The target was nitrogen regulatory protein P-II from Planctomycetota.

Target sequence: MKQVVAIIKPYLAEKVLDGLKRAPLEAIHVREVKGYGRQKSYLDQYGENEYSMAFLPKVEIVLWVDDLRVDEIVRKIVEVARTGRMGDGKIFVTSVDSFATIMEMGEQES

Starting antibody Fv, with heavy (HC) and light (LC) chains each numbered sequentially: VH: EVQLVQSGAEVKKPGSSVKVSCKASGYDFTYYVIHWVRQAPGQGLEWIGYIATFSRTAKYAQKFQGRVTLTSDKSTSTAYMELSSLRSEDTAVYYCARNLDFTAALGVWGQGTTVTVSS VL: DIQMTQSPSSLSASVGDRVTITCRASEHISDELSWYQQKPGKVPKLLIYNTDDLEEGVPSRFSGSGSGTDFTLTISSLQPEDVATYYCQHYEDSLLTFGQGTRLEIK

Here is the predicted structure of the unmutated complex.
Amino acid sequence: MKQVVAIIKPYLAEKVLDGLKRAPLEAIHVREVKGYGRQKSYLDQYGENEYSMAFLPKVEIVLWVDDLRVDEIVRKIVEVARTGRMGDGKIFVTSVDSFATIMEMGEQES
Amino acid sequence: EVQLVQSGAEVKKPGSSVKVSCKASGYDFTYYVIHWVRQAPGQGLEWIGYIATFSRTAKYAQKFQGRVTLTSDKSTSTAYMELSSLRSEDTAVYYCARNLDFTAALGVWGQGTTVTVSS
Amino acid sequence: DIQMTQSPSSLSASVGDRVTITCRASEHISDELSWYQQKPGKVPKLLIYNTDDLEEGVPSRFSGSGSGTDFTLTISSLQPEDVATYYCQHYEDSLLTFGQGTRLEIK
């Protein structure tokens, strides 16, 4: 089991999610976030006060998927979310050591 | 056109190792998984494992755990299977194969590489 | 580990016959079951994936069905070019497993 976290431009979120609709995911969560990164270095050219609130809207997609499928999930996200411009976002992949379905916890018999 | 082209036939002695290559073309190698499957003469298909290039994940059938190593080289779009401590029972045709999108179904197959282990 | 057992191991049938090949899993599995055709001297070819989805270019006389432990490949009207060995394949928890194969011949 792997966790994939994609931070992308908000206007591309629906297209990314549509591209993943047939993927056999364990779960998927979406939330609106604000952040900044290398974009802030470009924004500093326009004045500190205009960009002192340089946290920009992003969409965070967090999903869990079987190891076999991670590379294809990343491909689909990159194909949709990459514009070639600053702020296209980031993808993180981490291993999940343990997971369980809450309803099944406490049913320790085979 | 998606293609998988494998290295040529090999003749090996017991106790040695073999490394088979599988060169991919017609798609972005980084984002797909390569499976390895073998077939002994007159026998059925046997799954060996898979390698995923981006996530750097390799999985092996229990029978091959400890004897097989799957690797890939994204700069040449090539996957490799190395099988060590060869025995006569390892004589087979070795295939690489690529899955269909979001499935474990093997939609594209290499031509096969015959490995013969004899003393 | 999950084992896949095919039945029958071999069969002969006449052109135009309805042919059924069964694949049985040692425990309940998902619908991620595929069927392959391997003609003599050729590489395997995918026919059906996800139990009942027909691969592009495969004749409509091939169909798949099943769930749980029992899965079936059906050829509605056998053709001479269908002489091959047929394999089922299942995927569960990052592992693939092939059935032992069913050899199909024309009488």
């Amino acid at each position: 089991m792997k966790q994939v976290v994609a931070i992308i431009k908000p206007y591309l979120a629906e297209k990314v999610l549509d591209g993943l609709k047939r993927a056999p995911l364990e779960a998927i969560h979406v939330r609106e976030v604000k952040g900044y990164g290398r974009q802030k270095s470009y924004l500093d050219q326009y004045g500190e006060n205009e960009y002192s609130m340089a946290f920009l809207p992003k969409v965070e997609i967090v999903l869990w998927v079987d190891d076999l499928r991670v590379d294809e999930i990343v491909r689909k996200i990159v194909e949709v979310a990459r514009t070639g411009r600053m702020g296209d976002g980031k993808i993180f992949v981490t291993s999940v050591d343990s997971f369980a379905t809450i309803m099944e916890m406490g049913e320790q018999e085979s | 056109e998606v293609q998988l082209v494998q290295s040529g036939a090999e003749v090996k002695k017991p106790g040695s190792s073999v490394k088979v290559s599988c060169k991919a073309s017609g798609y972005d190698f980084t984002y797909y998984v390569i499976h390895w499957v073998r077939q002994a003469p007159g026998q059925g298909l046997e799954w060996i494992g898979y390698i995923a290039t981006f996530s750097r994940t390799a999985k092996y059938a229990q029978k091959f755990q400890g004897r097989v190593t799957l690797t890939s080289d994204k700069s040449t779009s090539t996957a490799y299977m190395e099988l060590s401590s060869l025995r006569s029972e390892d004589t087979a045709v070795y295939y690489c194969a690529r899955n269909l999108d979001f499935t474990a179904a093997l939609g594209v197959w290499g031509q096969g590489t015959t490995v013969t282990v004899s003393s | 580990d999950i084992q896949m057992t095919q039945s029958p191991s071999s069969l002969s049938a006449s052109v135009g016959d309805r042919v059924t090949i069964t694949c049985r899993a040692s425990e309940h599995i998902s619908d991620e079951l595929s069927w392959y055709q391997q003609k003599p001297g050729k590489v395997p070819k995918l026919l059906i994936y996800n139990t009942d989805d027909l691969e592009e270019g495969v004749p409509s006389r091939f169909s798949g069905s099943g769930s749980g432990t029992d899965f079936t490949l059906t050829i509605s009207s056998l053709q001479p070019e269908d002489v091959a060995t047929y394999y089922c394949q299942h995927y569960e928890d990052s592992l693939l497993t092939f059935g032992q194969g069913t050899r199909l011949e024309i009488k």

All structures and outcomes below were computed, and none has been tested in the laboratory.

The first candidate combined HC Y31->R, F54->D and D101->Y, and predicted affinity fell sharply. It could not be placed reliably on the target. In the starting design, HC Y31 had rested against target R75 and HC F54 against target D71 and V74. Replacing these rings with charges matching R75 and D71 may have caused repulsion. The starting design was kept.

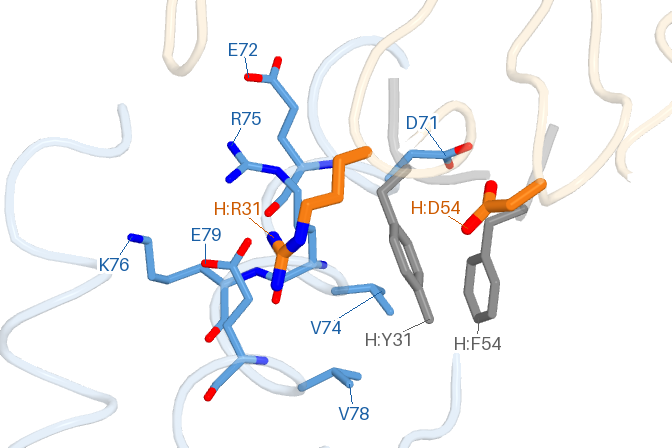
HC F54->D and Y31->R laid onto the starting pose near target D71, V74 and R75, with old side chains gray, new ones orange and target residues blue. Here and below, any dashes link polar atoms that lie close in one sampled model; some don't hold up in repeat predictions, and the text doesn't count them.

HC Y50->F with LC E32->D and Y91->F left predicted affinity about level, and was not adopted. Both phenylalanines stayed against target L68, although the tyrosines' hydrogen bonds to the L68 backbone and to target D66 were gone. LC D32 preserved the salt bridge to target R69. The rings and the charge therefore seemed more important than the hydroxyls.

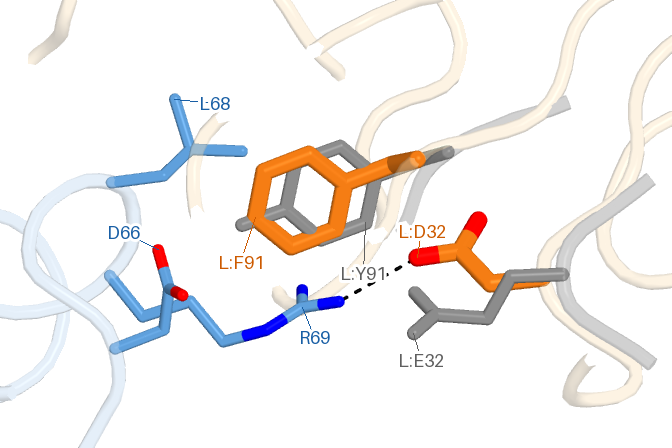
LC Y91->F and E32->D beside target D66, L68 and R69.

With HC A52->T and LC D93->N, predicted affinity increased. HC T52 grazed target D67 as well as D71, and LC N93 came just within reach of target D66. These faint contacts explained little, though removing a negative charge near an acidic patch may have helped. This became the best design so far.

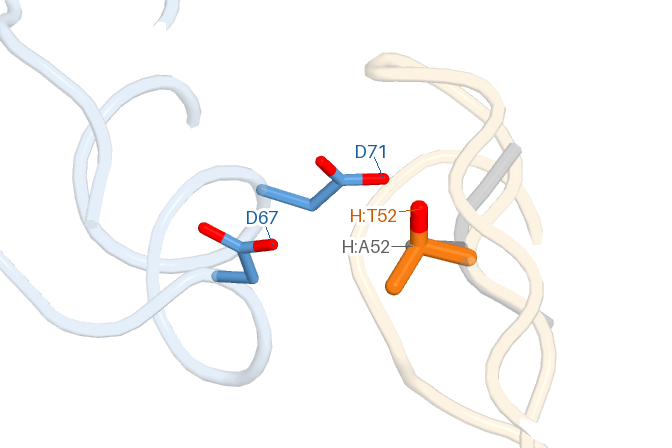
HC A52->T near target D67 and D71.

The candidate carrying HC S55->Q and LC Y91->R ranked about the same and was set aside. HC Q55 retained the hydrogen bonds to target D71 and added contact with target V74. LC R91 formed a salt bridge with target D66 but also approached the positive target R69, so attraction and repulsion may have offset each other.

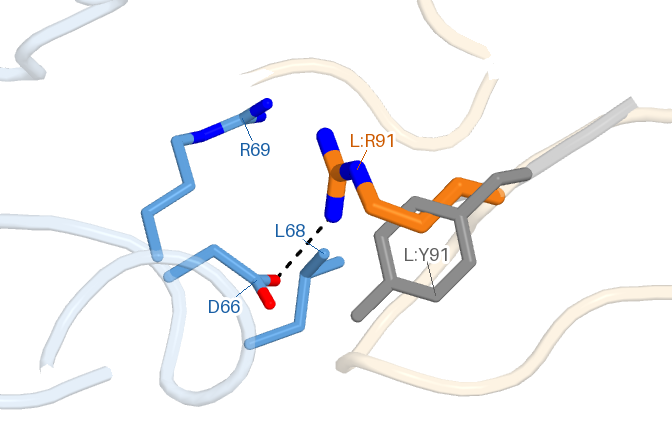
LC Y91->R among target D66, L68 and R69.

Predicted affinity rose with HC T30->F and LC D53->E, and both were carried forward. Their own contacts did not explain the gain: HC position 30 still only brushed target D71, and LC position 53 had no persistent partner. The effect may have been indirect, since HC D101 gained a salt bridge to target R75 and HC Y31 reached target V74.

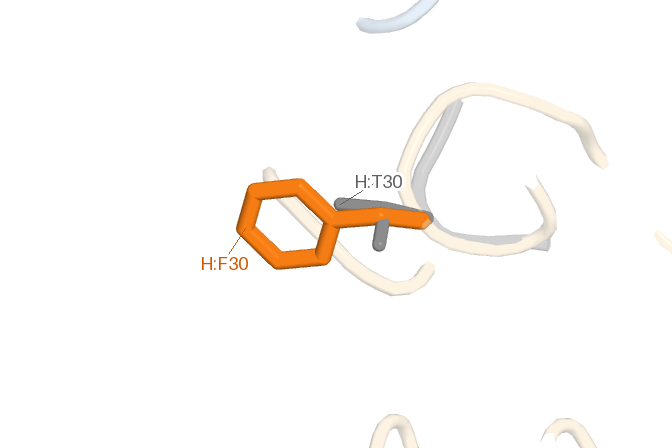
HC T30->F, with no target residue close enough to be drawn.

HC Y50->V, HC A104->V and LC E32->Q together ranked far lower, and no dependable pose emerged. The substitutions removed the ring that lay against target L68, neutralized the salt-bridge partner of target R69 and added bulk beside both residues. Any of these could have disrupted the fit.

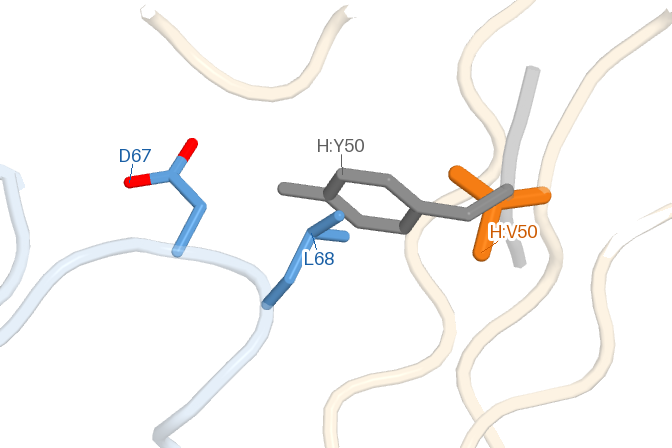
HC Y50->V beside target D67 and L68.

Pairing HC K59->R with LC S94->D made little difference to predicted affinity, and neither was retained. HC R59 kept the salt bridge to target D67 but lost the lysine's close packing. Where the serine had made only marginal contact, LC D94 hydrogen-bonded to the backbone of target D67 and L68. It also put a negative charge next to target D66 and D67, which may have cancelled the benefit.

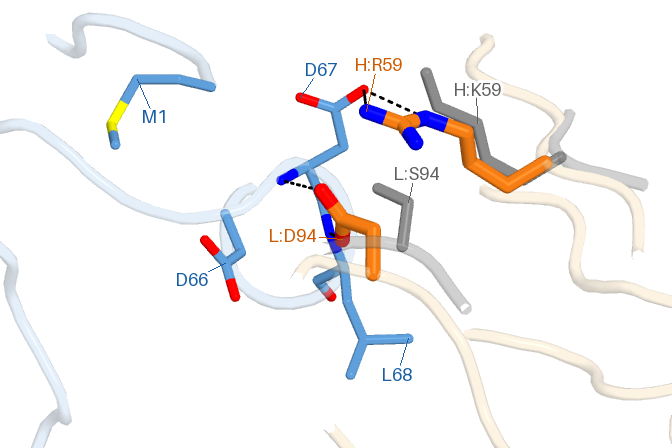
LC S94->D and HC K59->R near target D66, D67 and L68.

For HC Y31->R, Y32->W and D101->L, predicted affinity decreased. Target R75 lost its packing against both tyrosines, its hydrogen bond from HC Y32 and its salt bridge with HC D101. HC R31 made a backbone hydrogen bond to it, and HC L101 relieved a charge conflict with target E72, but these apparently did not compensate. The best design so far was unchanged.

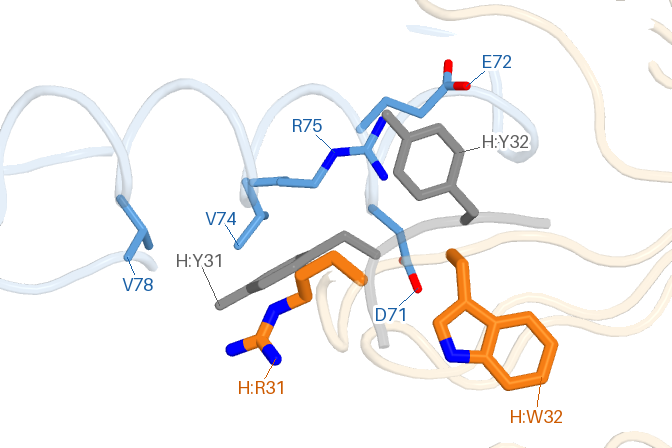
HC Y31->R and Y32->W near target D71, V74 and R75.

A candidate with HC T53->H, HC D101->E and LC S94->D ranked higher and became the best design so far. The longer HC E101 formed salt bridges with both target R75 and K76, without the aspartate's unfavorable approach to target E72. HC H53 kept the backbone hydrogen bond to target D71, and LC D94 repeated the contacts seen in its earlier, neutral candidate. The glutamate was thus a plausible source of the gain, although it was not tested alone.

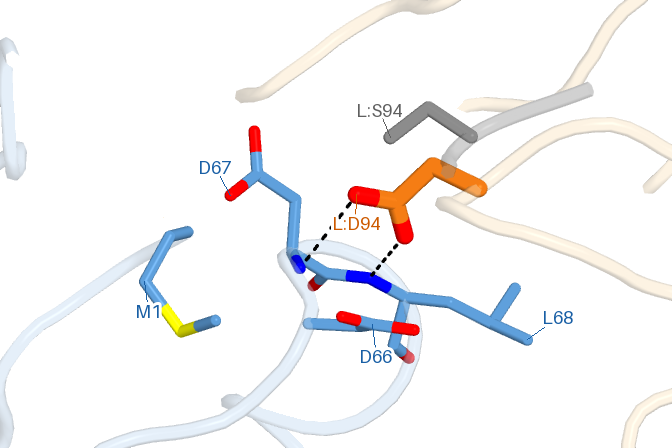
LC S94->D beside target D66, D67 and L68.

Predicted affinity fell steeply with HC R56->G, K59->R and A104->G, so these were discarded. Local changes were small: HC position 56 had no lasting target contact before or after, HC R59 still paired with target D67, and HC G104 remained at the fringe of target L68 and R69. However, LC Y91 lost its hold on target D66 and L68. The glycines may have loosened the loops, but the cause was not isolated.

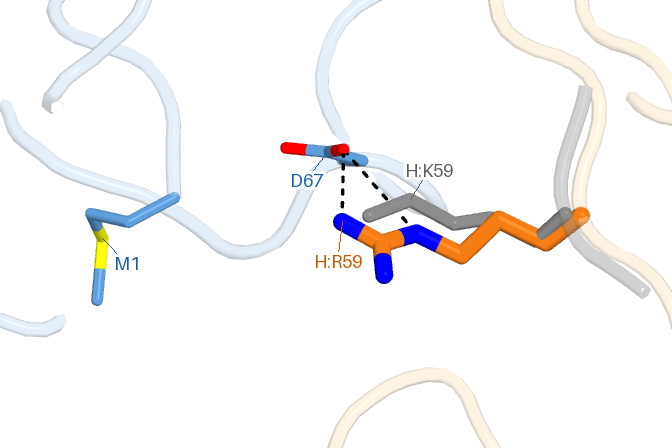
HC K59->R near target M1 and D67.

HC V33->A, HC A104->G and LC D94->N raised predicted affinity, and all were kept. LC N94 preserved the hydrogen bonds to the backbone of target D67 and L68 while shedding the charge that had faced target D66 and D67. The smaller HC A33 drew back from target L68, and HC H35 and N99 now lay against that leucine, perhaps because room had opened. HC A104->G was evidently tolerable here, so it was unlikely to explain the previous decline by itself.

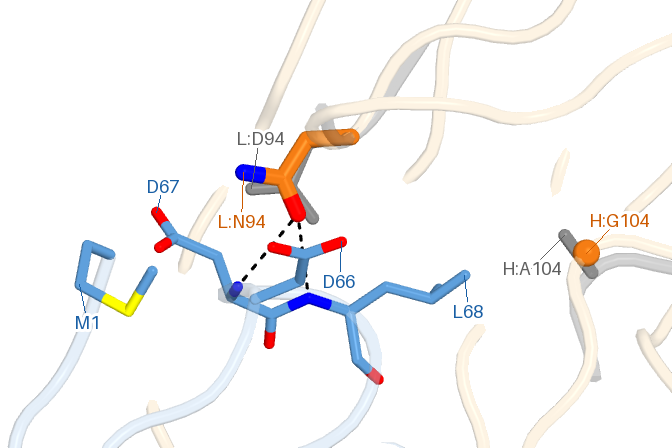
LC D94->N and HC A104->G with target D66, D67 and L68.

The combination of HC Y31->K, Y50->R and F54->R ranked far below the best design so far and gave no credible pose. The original rings had covered target R75, L68 and V74, respectively. Flexible, positively charged side chains were probably poor replacements on these largely nonpolar contact surfaces, despite the acidic residues nearby.

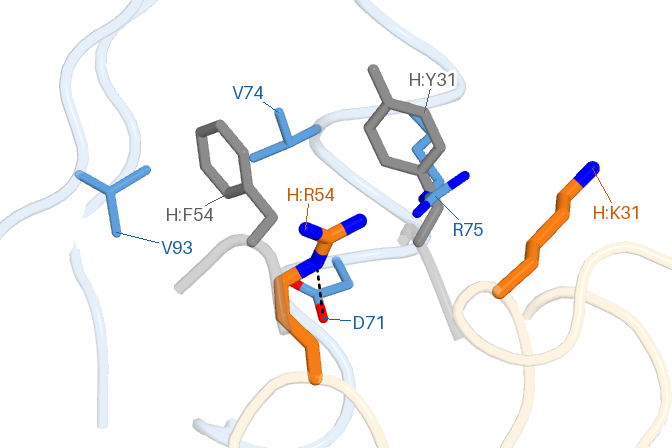
HC Y31->K and F54->R near target D71, V74 and R75.

With HC Y31->K, S55->L and F102->N, there was a large decrease in predicted affinity. HC F102 had nestled among target A23, P24, E72, I73 and K76. The asparagine lost the contact with I73 and the backbone hydrogen bond to target R69, though it hydrogen-bonded to K76. HC L55 could not make the serine's side-chain hydrogen bond to target D71, and HC Y32 let go of target R75. A new salt bridge from HC K31 to target E79 did not make up for these losses.

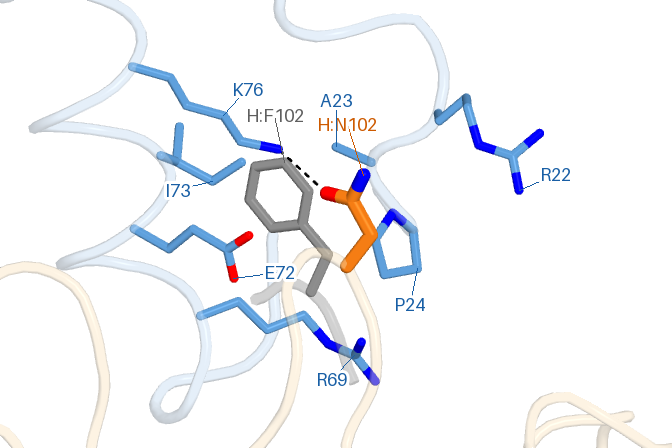
HC F102->N among target A23, P24, E72, I73 and K76.

HC Y32->G, Y50->D and E101->Y also ranked far lower, with the binder's placement left uncertain. The substitutions took away the ring and the acid that held target R75, and put a charge where HC Y50 had met the hydrophobic target L68. Their separate effects could not be distinguished.

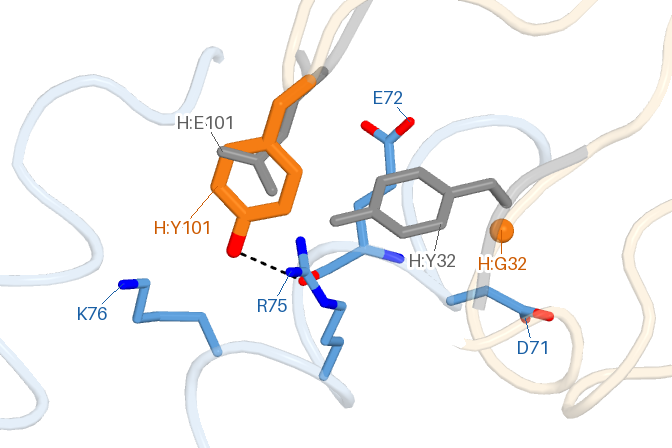
HC E101->Y and Y32->G near target E72, R75 and K76.

Predicted affinity fell markedly for HC T52->G, HC E101->D and LC N94->S. The shorter HC D101 lost the salt bridge to target K76 and again crowded the like-charged target E72, consistent with the earlier gain for glutamate. LC S94 kept the hydrogen bonds to the target backbone but no longer sat snugly against target D66 and D67. HC G52 gave up light contacts with target D67 and L68. None was carried forward.

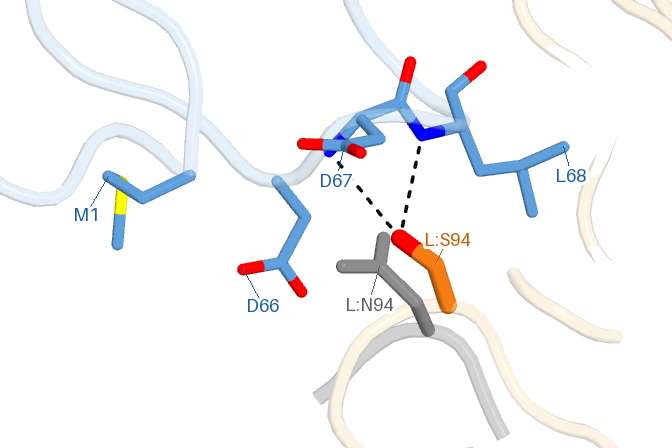
LC N94->S beside target D66, D67 and L68.

The candidate with HC F54->L and S55->R ranked lower. HC L54 reproduced the phenylalanine's contacts with target D71 and V74. HC R55, in contrast, lost the serine's hydrogen bonds to D71 and extended toward target V93 and the positively charged target K2. This made the arginine the likelier cause, though the substitutions were not separated.

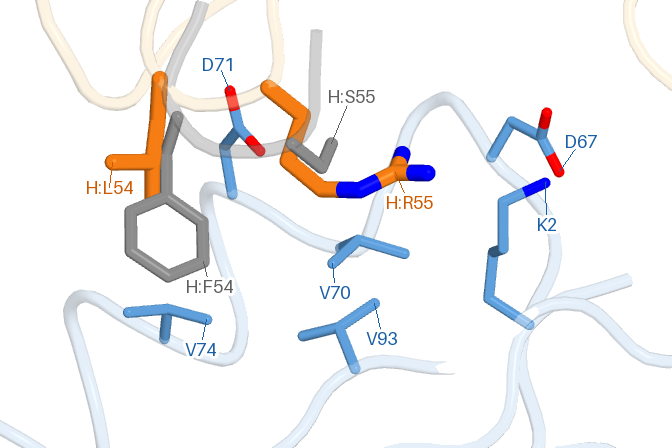
HC S55->R and F54->L near target K2, D71, V74 and V93.

The best design overall was therefore the one produced by HC V33->A, HC A104->G and LC D94->N. Relative to the start, it carried HC T30->F, V33->A, A52->T, T53->H, D101->E and A104->G, and LC D53->E, D93->N and S94->N. It ranked far higher than the starting design, and its interface was modelled with confidence.

Final sequence: VH: EVQLVQSGAEVKKPGSSVKVSCKASGYDFFYYAIHWVRQAPGQGLEWIGYITHFSRTAKYAQKFQGRVTLTSDKSTSTAYMELSSLRSEDTAVYYCARNLEFTGALGVWGQGTTVTVSS VL: DIQMTQSPSSLSASVGDRVTITCRASEHISDELSWYQQKPGKVPKLLIYNTDELEEGVPSRFSGSGSGTDFTLTISSLQPEDVATYYCQHYENNLLTFGQGTRLEIK

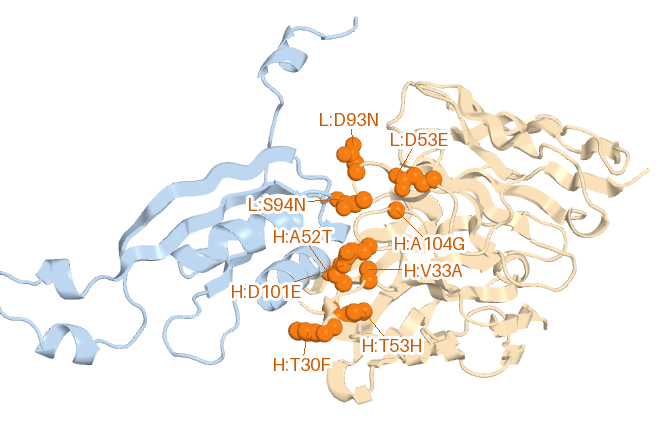
The final complex, with the target pale blue, the binder pale orange and side chains that differ from the start shown as orange spheres.

Overall, the predictions favored a binder that covered target D66 to K76, a mostly helical stretch, with aromatic rings and well-placed charges. Target L68 was best met by a ring at HC 50, supported by HC H35, HC N99 and LC Y91. HC F102 suited the patch around target A23, P24 and I73, a bulky nonpolar residue at HC 54 suited target V74, and HC Y31 and Y32 suited target R75.

Among polar contacts, the predictions favored glutamate at HC 101 to reach both target R75 and K76, an acid at LC 32 for target R69, and lysine at HC 59 for target D67. Target D71 was held by the backbone of HC 53 to 55 and a neutral hydrogen-bonding side chain at HC 55. Asparagine at LC 94 engaged the target backbone without bringing charge to D66 and D67.

The predictions argued against replacing the central rings with small or charged residues, shortening HC E101, or directing positive charge at target K2 or R75. Because every candidate combined substitutions, these position-by-position preferences remained inferences.